# Nanobody mutations against a DUF6894 protein

The target is a DUF6894 domain-containing protein from Alphaproteobacteria.

Target sequence: MGRFYFHVRAGDEITLDEEGTELPDLSAAEDEAVLAARELLAEAIKSGTPEVSEVLVIADEVGRPLSTVPLETVLPRFLKK

Starting nanobody (VHH), numbered sequentially along the chain: QVQLVESGGGLVQPGGSLRLSCVASGFSSSGISILSMGWFRQAPGKEREGLSLINTGRKPRTSYSDSVKGRFTISRDNAKNTVYLQMNSLKPEDTAVYYCVAVFLRADDMEEYWGQGTQVTVSS

Predicted starting complex, target first:
């Protein structure tokens, strides 16, 4: 069990997750990040903002990046540029 | 233009104390958001050793290596973009170059920016 923080980087800006989520391990955090990335992508599509260069960053309590999930990696192949 | 500038190093006797400071500049104007800051050290002939990290969010959270836990304290002043390392009960084995580190994300990669380092020598 650990607390993981899911930040969103868009270009040079990053929005910090201040709360975090308790999950069993990094693998579980990566699965959660993929689900969150799909939700962000769906919301961007619904809002008419087609940019998919955003990146979900999984970090630990002290802000150290552990893994990343670029939104483009959860996009179906036929929708990629 | 991005810089990390350490200060506060020097010569101290065993059992003494030092306070290191690290001022970060140029990151915001370069569009870089720092995720974590902290301190590493490297003694001659040894690999660098992570000492302490602090997050950049509103609620400070810290970590310490076992070698310094209880003796060293990291803190930060967000208004001044500065992190500190208070080092107490110093021992000769603490002799090293101490580096300030900022951890951030560029593109899809985790990146680290290192200061120039400040020498700490603990000797009689």
């Amino acid at each position: 069990m650990g607390r993981f923080y899911f930040h969103v980087r868009a270009g040079d800006e990053i929005t910090l997750d201040e709360e975090g989520t308790e999950l069993p391990d990094l693998s579980a955090a990566e699965d959660e990040a993929v689900l969150a990335a799909r939700e962000l992508l769906a919301e961007a599509i619904k809002s008419g903002t087609p940019e998919v260069s955003e990146v979900l960053v999984i970090a630990d309590e002290v802000g150290r990046p552990l893994s990343t999930v670029p939104l483009e990696t959860v996009l179906p192949r036929f929708l990629k540029k | 233009q991005v810089q990390l500038v350490e200060s506060g190093g020097g010569l101290v006797q065993p059992g003494g104390s030092l306070r290191l400071s690290c001022v970060a500049s140029g990151f915001s104007s370069s569009g870089i958001s720092i995720l974590s800051m902290g301190w590493f050290r490297q003694a001659p002939g040894k690999e660098r050793e992570g000492l302490s990290l602090i997050n950049t969010g509103r609620k400070p959270r810290t970590s310490y290596s076992d070698s310094v836990k209880g003796r060293f304290t990291i803190s930060r002043d967000n208004a001044k973009n500065t992190v500190y390392l208070q080092m107490n009960s110093l021992k000769p084995e603490d002799t090293a170059v101490y580096y300030c580190v900022a951890v951030f994300l560029r593109a899809d990669d985790m990146e680290e920016y290192w200061g120039q380092g400040t020498q700490v020598t603990v000797s009689s």

All structures and binding effects here are computed predictions that only experiments could confirm.

## Step 1: Leu105→Val

With Leu105→Val in the binder's CDR3, the modelled interface improves greatly. Leucine lies against target Arg9 and Val57; valine keeps Val57 and trades Arg9 for Pro65 and Thr68. Both side chains are hydrophobic, so the gain probably comes from shape, with the shorter one fitting closer to the target's strands. This variant becomes the parent, the design on which further mutations are made.

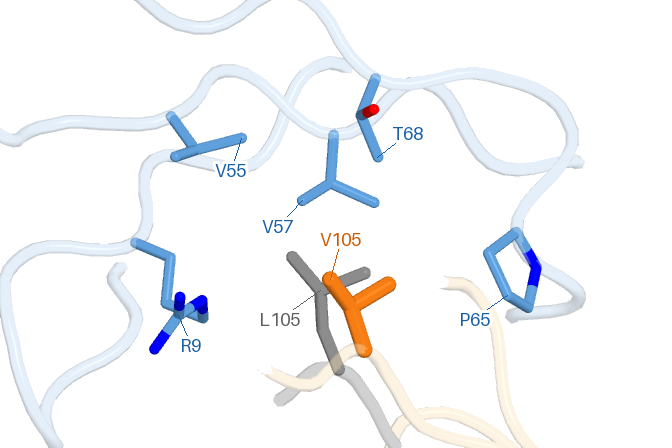
Leu105→Val, with the old side chain in gray, the new one in orange, and target Arg9, Val57, Pro65 and Thr68 in blue. Dashes in these pictures mark polar contacts in a single prediction; only those that persist from model to model count as bonds in the text.

## Step 2: Arg61→Tyr

Arg61→Tyr, in CDR2, comes out behind the parent in the prediction. The binder's arginine rests against target Tyr5 and Glu61, hydrogen bonding to Tyr5 and to the Glu61 backbone. Tyrosine still touches Glu61 but makes neither bond, perhaps because a rigid ring cannot copy arginine's flexible reach.

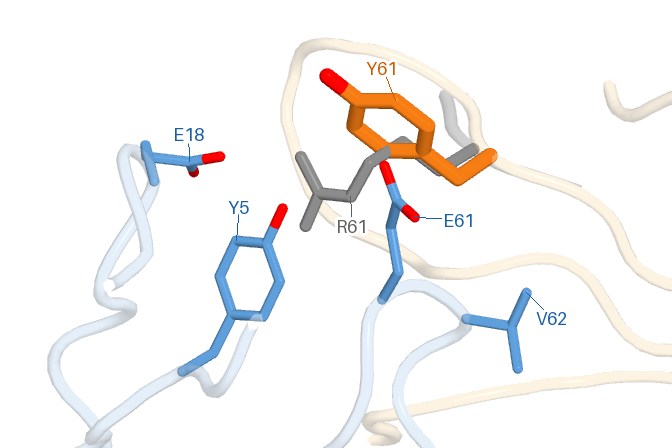
Arg61→Tyr beside target Tyr5, Glu18, Glu61 and Val62.

## Step 3: Ala107→Ser and Met110→Tyr

When CDR3 takes both Ala107→Ser and Met110→Tyr, the modelled interface deteriorates. Tyrosine keeps methionine's contacts with target Pro65, Leu66 and Ser67 and adds Thr68. However, binder position 107 loses its backbone hydrogen bond to target Arg9, and binder Val105 leaves Pro65 and Thr68 for Arg9. The bulky ring may displace the loop, though the two effects cannot be separated.

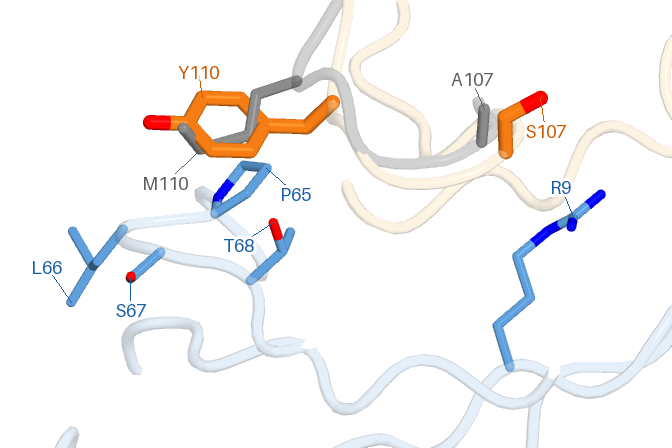
Ala107→Ser and Met110→Tyr with target Arg9 and Pro65 through Thr68.

## Step 4: Arg61→Ser

The prediction puts the CDR2 mutation Arg61→Ser far behind the parent. Serine stays in touch with target Glu61, but the hydrogen bond to that backbone disappears, as do the interactions with target Tyr5. Tyrosine loses the same bonds at a smaller cost, which suggests that side-chain bulk also counts here.

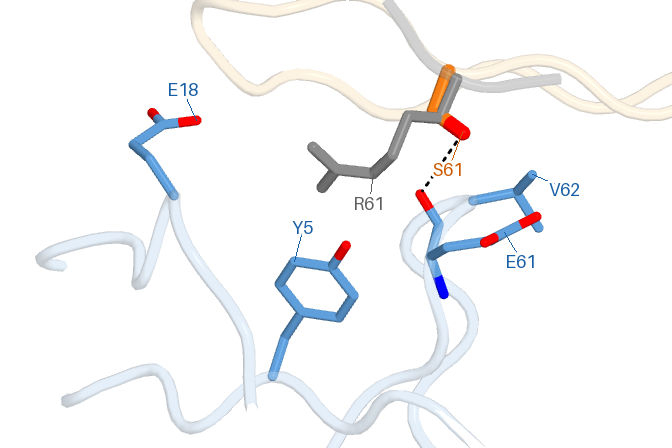
Arg61→Ser near target Tyr5, Glu18, Glu61 and Val62.

## Step 5: Leu35→Gln

Leu35→Gln in CDR1 makes the modelled interface deteriorate sharply. The parent's leucine sits against target Ile14 and Pro65, both nonpolar. The variant cannot be placed reliably on the target, so its contacts are unknown. A plausible cause is the cost of burying a polar amide where it has no hydrogen-bond partner.

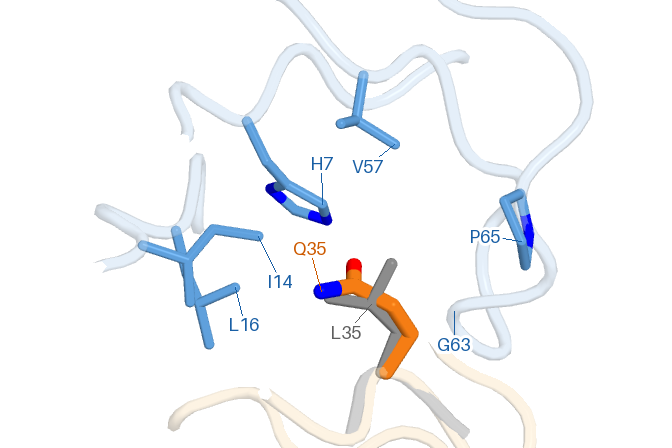
Leu35→Gln laid onto the parent's pose, among target His7, Ile14, Leu16 and Pro65.

## Step 6: Thr56→Tyr and Asp108→Gly

Together, Thr56→Tyr in CDR2 and Asp108→Gly in CDR3 come out far behind in the prediction. Binder position 56 only grazes target Leu16 with either residue. Glycine preserves the backbone hydrogen bond to target Thr68 but gives up aspartate's contact with Pro70, while binder Val105 loses Thr68. Glycine may loosen CDR3, but the new tyrosine could also be responsible.

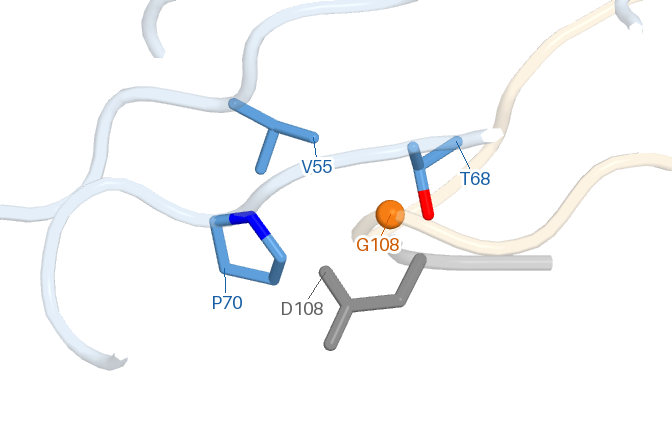
Asp108→Gly with target Val55, Thr68 and Pro70.

## Step 7: Val105→Asn and Asp108→Leu

The CDR3 pair Val105→Asn and Asp108→Leu leaves the prediction about level. Asparagine retains target Val57 and Pro65, loses Thr68 and gains a hydrogen bond to Arg9. Leucine keeps target Pro70 without the backbone bond to Thr68, and binder Met110 parts from target Leu66. Gains and losses may cancel, and neither mutation is kept.

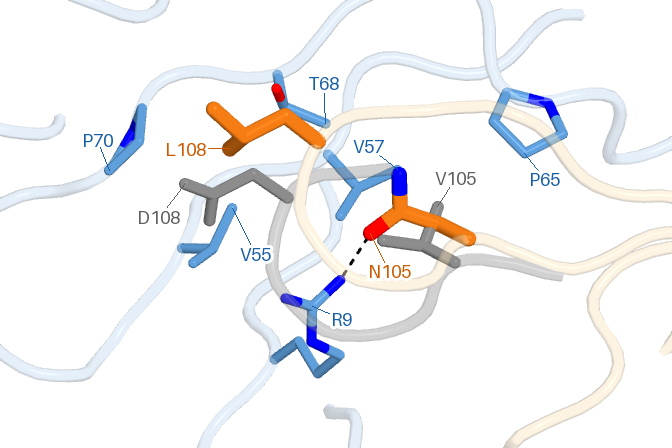
Val105→Asn and Asp108→Leu facing target Arg9, Val57, Pro65, Thr68 and Pro70.

## Step 8: Gly57→Tyr

After Gly57→Tyr in CDR2, the modelled interface is about as good as before. Glycine hardly reaches target Leu16 and Glu18, whereas tyrosine meets Tyr5, His7, Glu61 and Gly63 and hydrogen bonds to His7 and the Asp60 backbone. Among other shifts, binder Arg61 loses its hold on target Tyr5. The ring seems to replace existing interactions as it adds its own, and the parent keeps glycine.

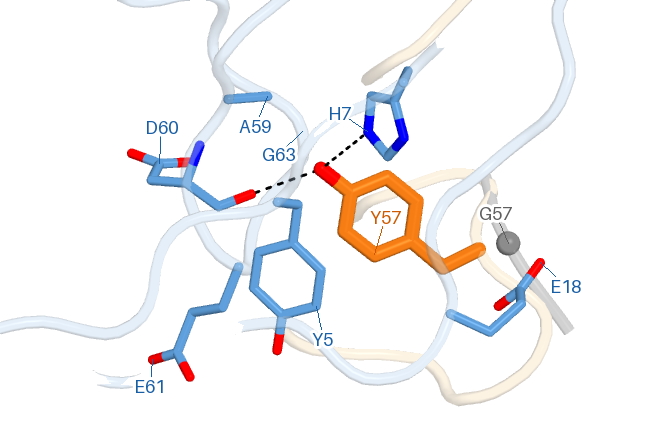
Gly57→Tyr among target Tyr5, His7, Asp60, Glu61 and Gly63.

## Step 9: Thr62→Ile

Thr62→Ile, also in CDR2, falls behind in the prediction. Both side chains make only marginal contact with target Val62, so the contacts do not explain the loss.

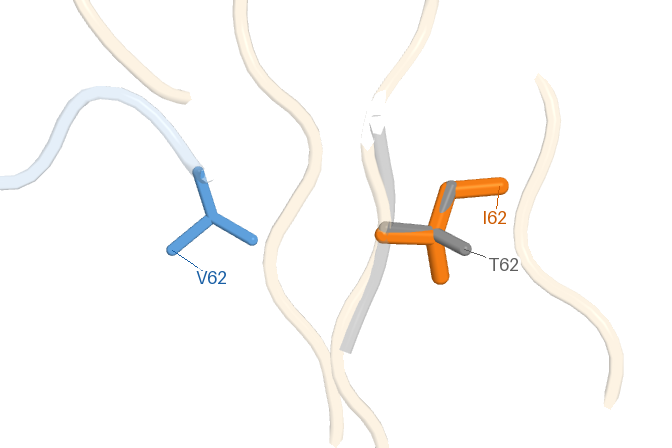
The binder's Thr62→Ile next to target Val62.

## Step 10: Arg61→Val and Met110→Pro

Combining Arg61→Val in CDR2 with Met110→Pro in CDR3 makes the modelled interface deteriorate. Valine touches target Glu61 and Val62 but lacks arginine's hydrogen bonds and its contact with Tyr5. Proline keeps target Pro65 while losing Leu66 and Ser67, and binder Asp108 now lies near the like-charged target Glu72. Either mutation could account for the decline, since each shortens a side chain with several partners.

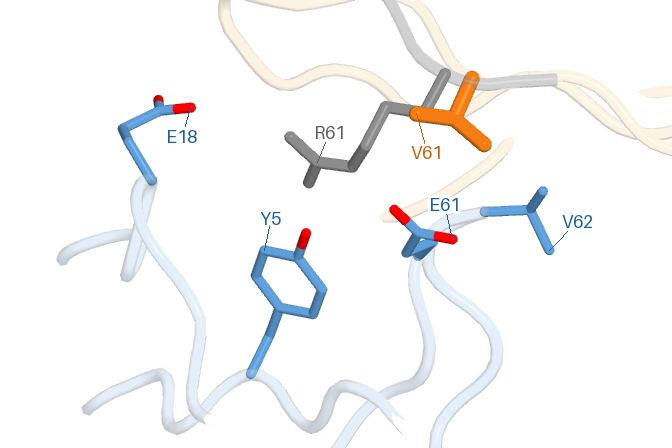
Arg61→Val with target Tyr5, Glu18, Glu61 and Val62.

## Step 11: Val103→Tyr

Val103→Tyr, in CDR3, comes out ahead in the prediction. Valine contacts only target Pro65, while tyrosine spans Arg64 as well. An aromatic ring offers a broad face to both proline and arginine, so fuller coverage of this target loop is the likely benefit. The new parent carries Tyr103 alongside Val105.

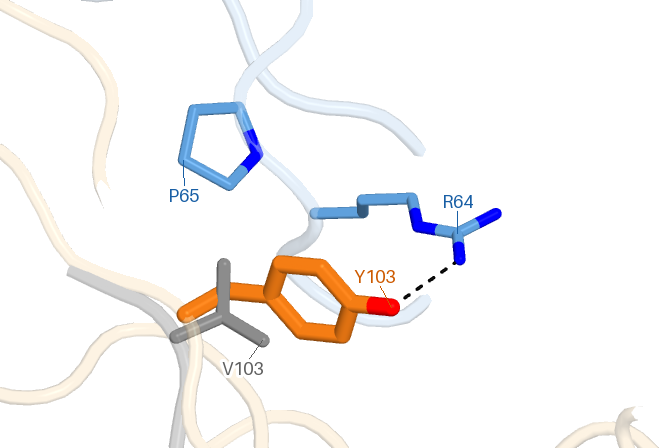
Val103→Tyr beside target Arg64 and Pro65.

## Step 12: Gly57→Arg

With Gly57→Arg in CDR2, the modelled interface deteriorates severely. Glycine sits at the fringe of target Leu16 and Glu18, and a positive charge might seem to suit the glutamate. Yet no dependable arrangement of the complex emerges, leaving no contacts to explain the result. Size alone is an unlikely cause, since tyrosine is tolerated here.

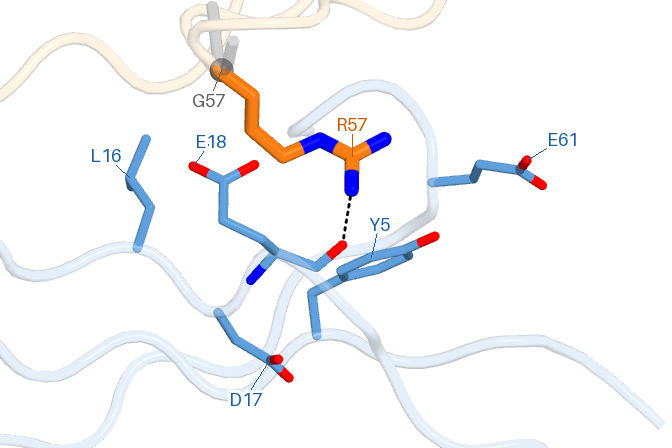
Gly57→Arg with target Tyr5, Leu16, Asp17, Glu18 and Glu61.

## Step 13: Ser36→Gly and Asp108→Thr

Ser36→Gly in CDR1 and Asp108→Thr in CDR3 finish roughly even with the parent in the prediction. Glycine gives up serine's hydrogen bond to the target Val62 backbone and most of its contact with Gly63. Threonine keeps target Pro70 and the backbone bond to Thr68, but not aspartate's contact with Val55. Binder Arg58 also loses a salt bridge to target Glu18. The serine bond appears dispensable in this combination, and the parent stays as it is.

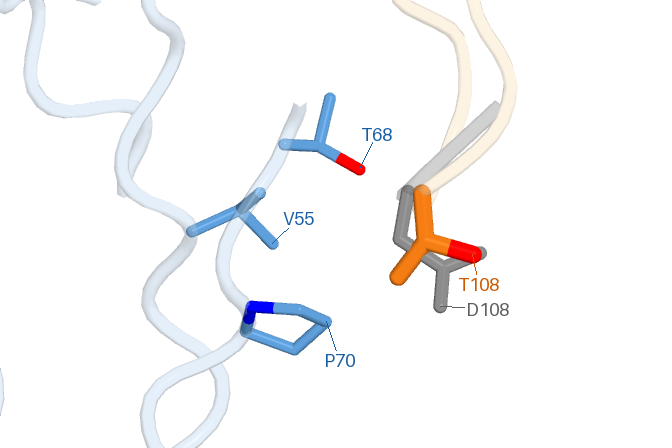
Asp108→Thr near target Val55, Thr68 and Pro70.

## Step 14: Ser36→Arg

The CDR1 mutation Ser36→Arg lands far behind in the prediction. Serine nestles against target Gly63 and bonds to the Val62 backbone, whereas the arginine variant has no trustworthy placement. So close to the target's main chain, there is probably no room for a long, charged side chain.

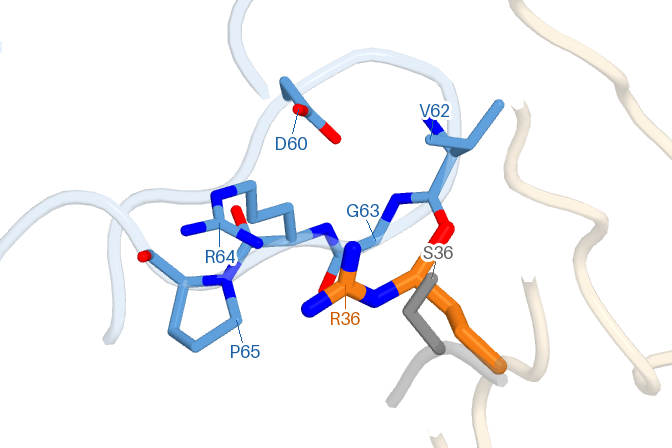
Ser36→Arg with target Asp60 and Val62 through Pro65.

## Step 15: Ser36→Val

Under Ser36→Val, the modelled interface deteriorates greatly. Valine has no hydroxyl to offer the target Val62 backbone, and the binding geometry is again uncertain. Glycine also lacks that hydroxyl yet is tolerated in step 13, so crowding by the branched side chain is the likelier explanation.

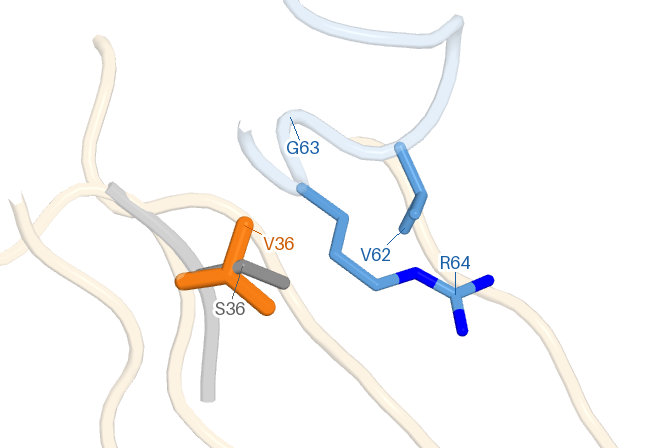
Ser36→Val beside target Val62, Gly63 and Arg64.

## Step 16: Leu35→Asp and Arg58→Ser

Leu35→Asp in CDR1, paired with Arg58→Ser in CDR2, comes out far behind in the prediction. In the current parent, the leucine leans on target His7 and the arginine forms a salt bridge and a backbone hydrogen bond with target Glu18. The variant yields no reliable complex. As with glutamine, a polar group may be unwelcome at binder position 35, but losing the arginine could contribute too.

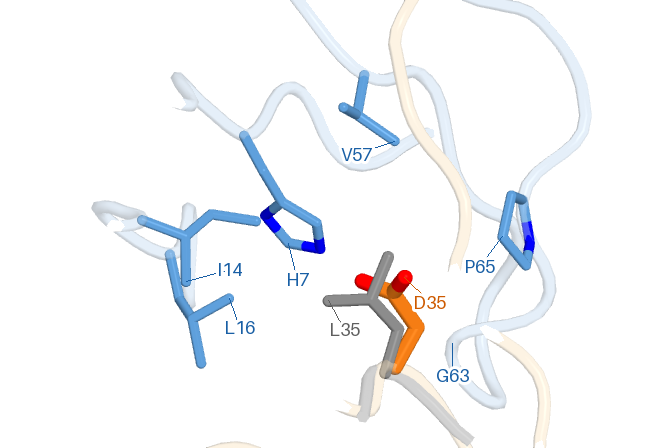
Leu35→Asp laid onto the parent's pose, with target His7, Ile14, Leu16 and Pro65.

## Step 17: Ala107→Gly

Ala107→Gly in CDR3 makes no appreciable difference to the prediction. In this parent, alanine only skims target Arg9 and Val55, and glycine does the same, although binder Met110 gains target Thr68. The methyl group seems to contribute little, and the mutation is not carried forward.

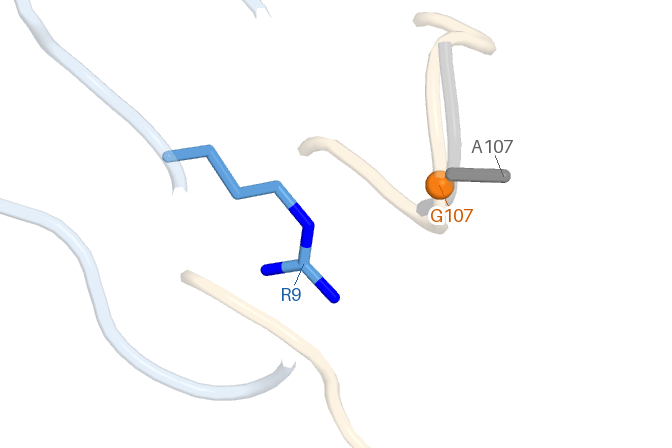
Ala107→Gly near target Arg9.

## Step 18: Phe104→Ala and Ala107→Glu

With Phe104→Ala and Ala107→Glu in CDR3, the modelled interface improves. Binder position 104 scarcely meets target Pro65 before or after. Glu107 hydrogen bonds through its backbone to target Arg9, and binder Ser33 gains a bond to the same arginine. Target Thr68 passes from binder Val105 to Met110, and binder Arg58 loses its salt bridge.

A negative charge near Arg9 may help, although no salt bridge to it is modelled, and removing the phenylalanine may let the loop settle differently. Neither mutation can take the credit alone, and both enter the parent.

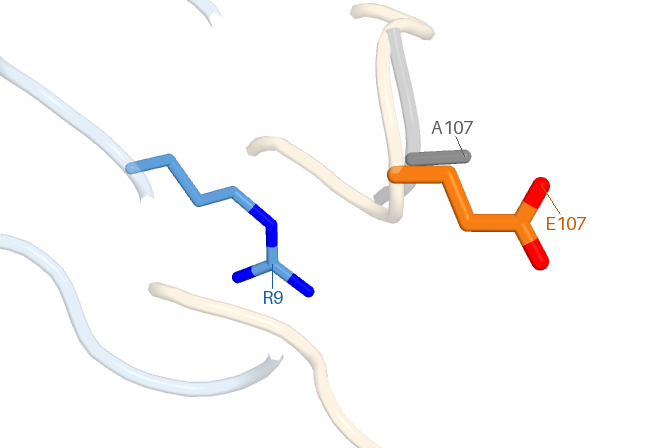
Ala107→Glu beside target Arg9.

## Step 19: Lys59→Arg

Lys59→Arg in CDR2 comes out about level in the prediction. Lysine just brushes target Glu18, while arginine hydrogen bonds to its backbone; meanwhile, binder Met110 loses target Thr68. The charge is conserved, and the new bond may be offset or simply worth little in competition with water. The parent keeps lysine.

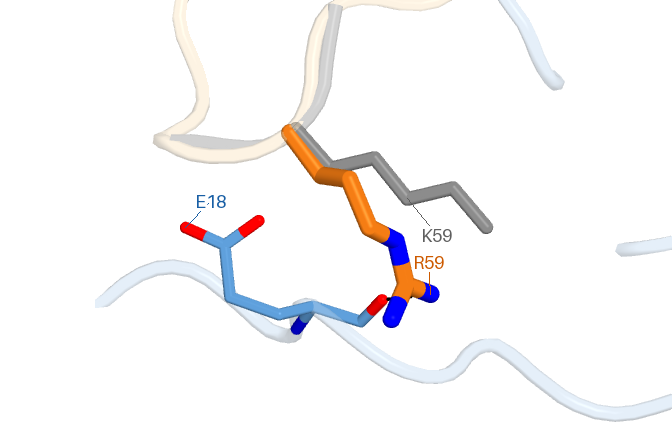
Lys59→Arg next to target Glu18.

## The resulting design

The best design is the variant from step 18, carrying Val103→Tyr, Phe104→Ala, Leu105→Val and Ala107→Glu. It comes out far ahead of the starting nanobody in the prediction, and its interface is modelled with confidence.

Final sequence: QVQLVESGGGLVQPGGSLRLSCVASGFSSSGISILSMGWFRQAPGKEREGLSLINTGRKPRTSYSDSVKGRFTISRDNAKNTVYLQMNSLKPEDTAVYYCVAYAVREDDMEEYWGQGTQVTVSS

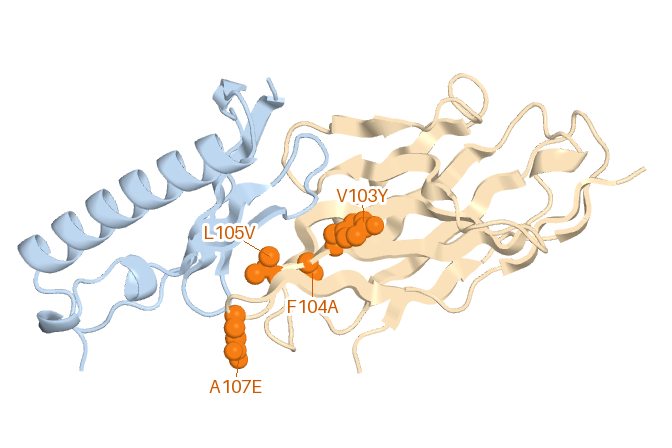
The whole final complex, with the target in pale blue, the binder in pale orange and the side chains that differ from the start as orange spheres.

## What this target wants from a binder

The predictions favor a CDR3 that fits closely around target Pro65 and the neighboring strands. Binder position 105 does best with a compact side chain such as valine, against target Val57 and Pro65, while position 103 benefits from a tyrosine that reaches target Arg64. Binder Ala104 and Glu107 are favored as a pair, accompanied by hydrogen bonds to target Arg9. Binder Met110 and Asp108 cover the target from Pro65 toward Pro70, though their replacements appear only in double mutants. Leucine or threonine at 108 is tolerated in that setting, whereas variants with glycine there, or with tyrosine or proline at 110, fall behind.

In the binder's CDR1 and CDR2, the predictions favor hydrophobic leucine at 35, a very small residue at 36, and arginine at 61 to bond with target Tyr5 and the Glu61 backbone. Around these, binder Leu53 and Asn55 hold target Val62, and binder Arg58 meets target Glu18.

The changes to avoid, on these predictions, are polar residues at binder position 35, anything bulkier than serine at 36, arginine at 57, isoleucine at 62 and the loss of Arg61. Extra contacts alone do not ensure a better modelled interface, so each must be weighed against the interactions it displaces.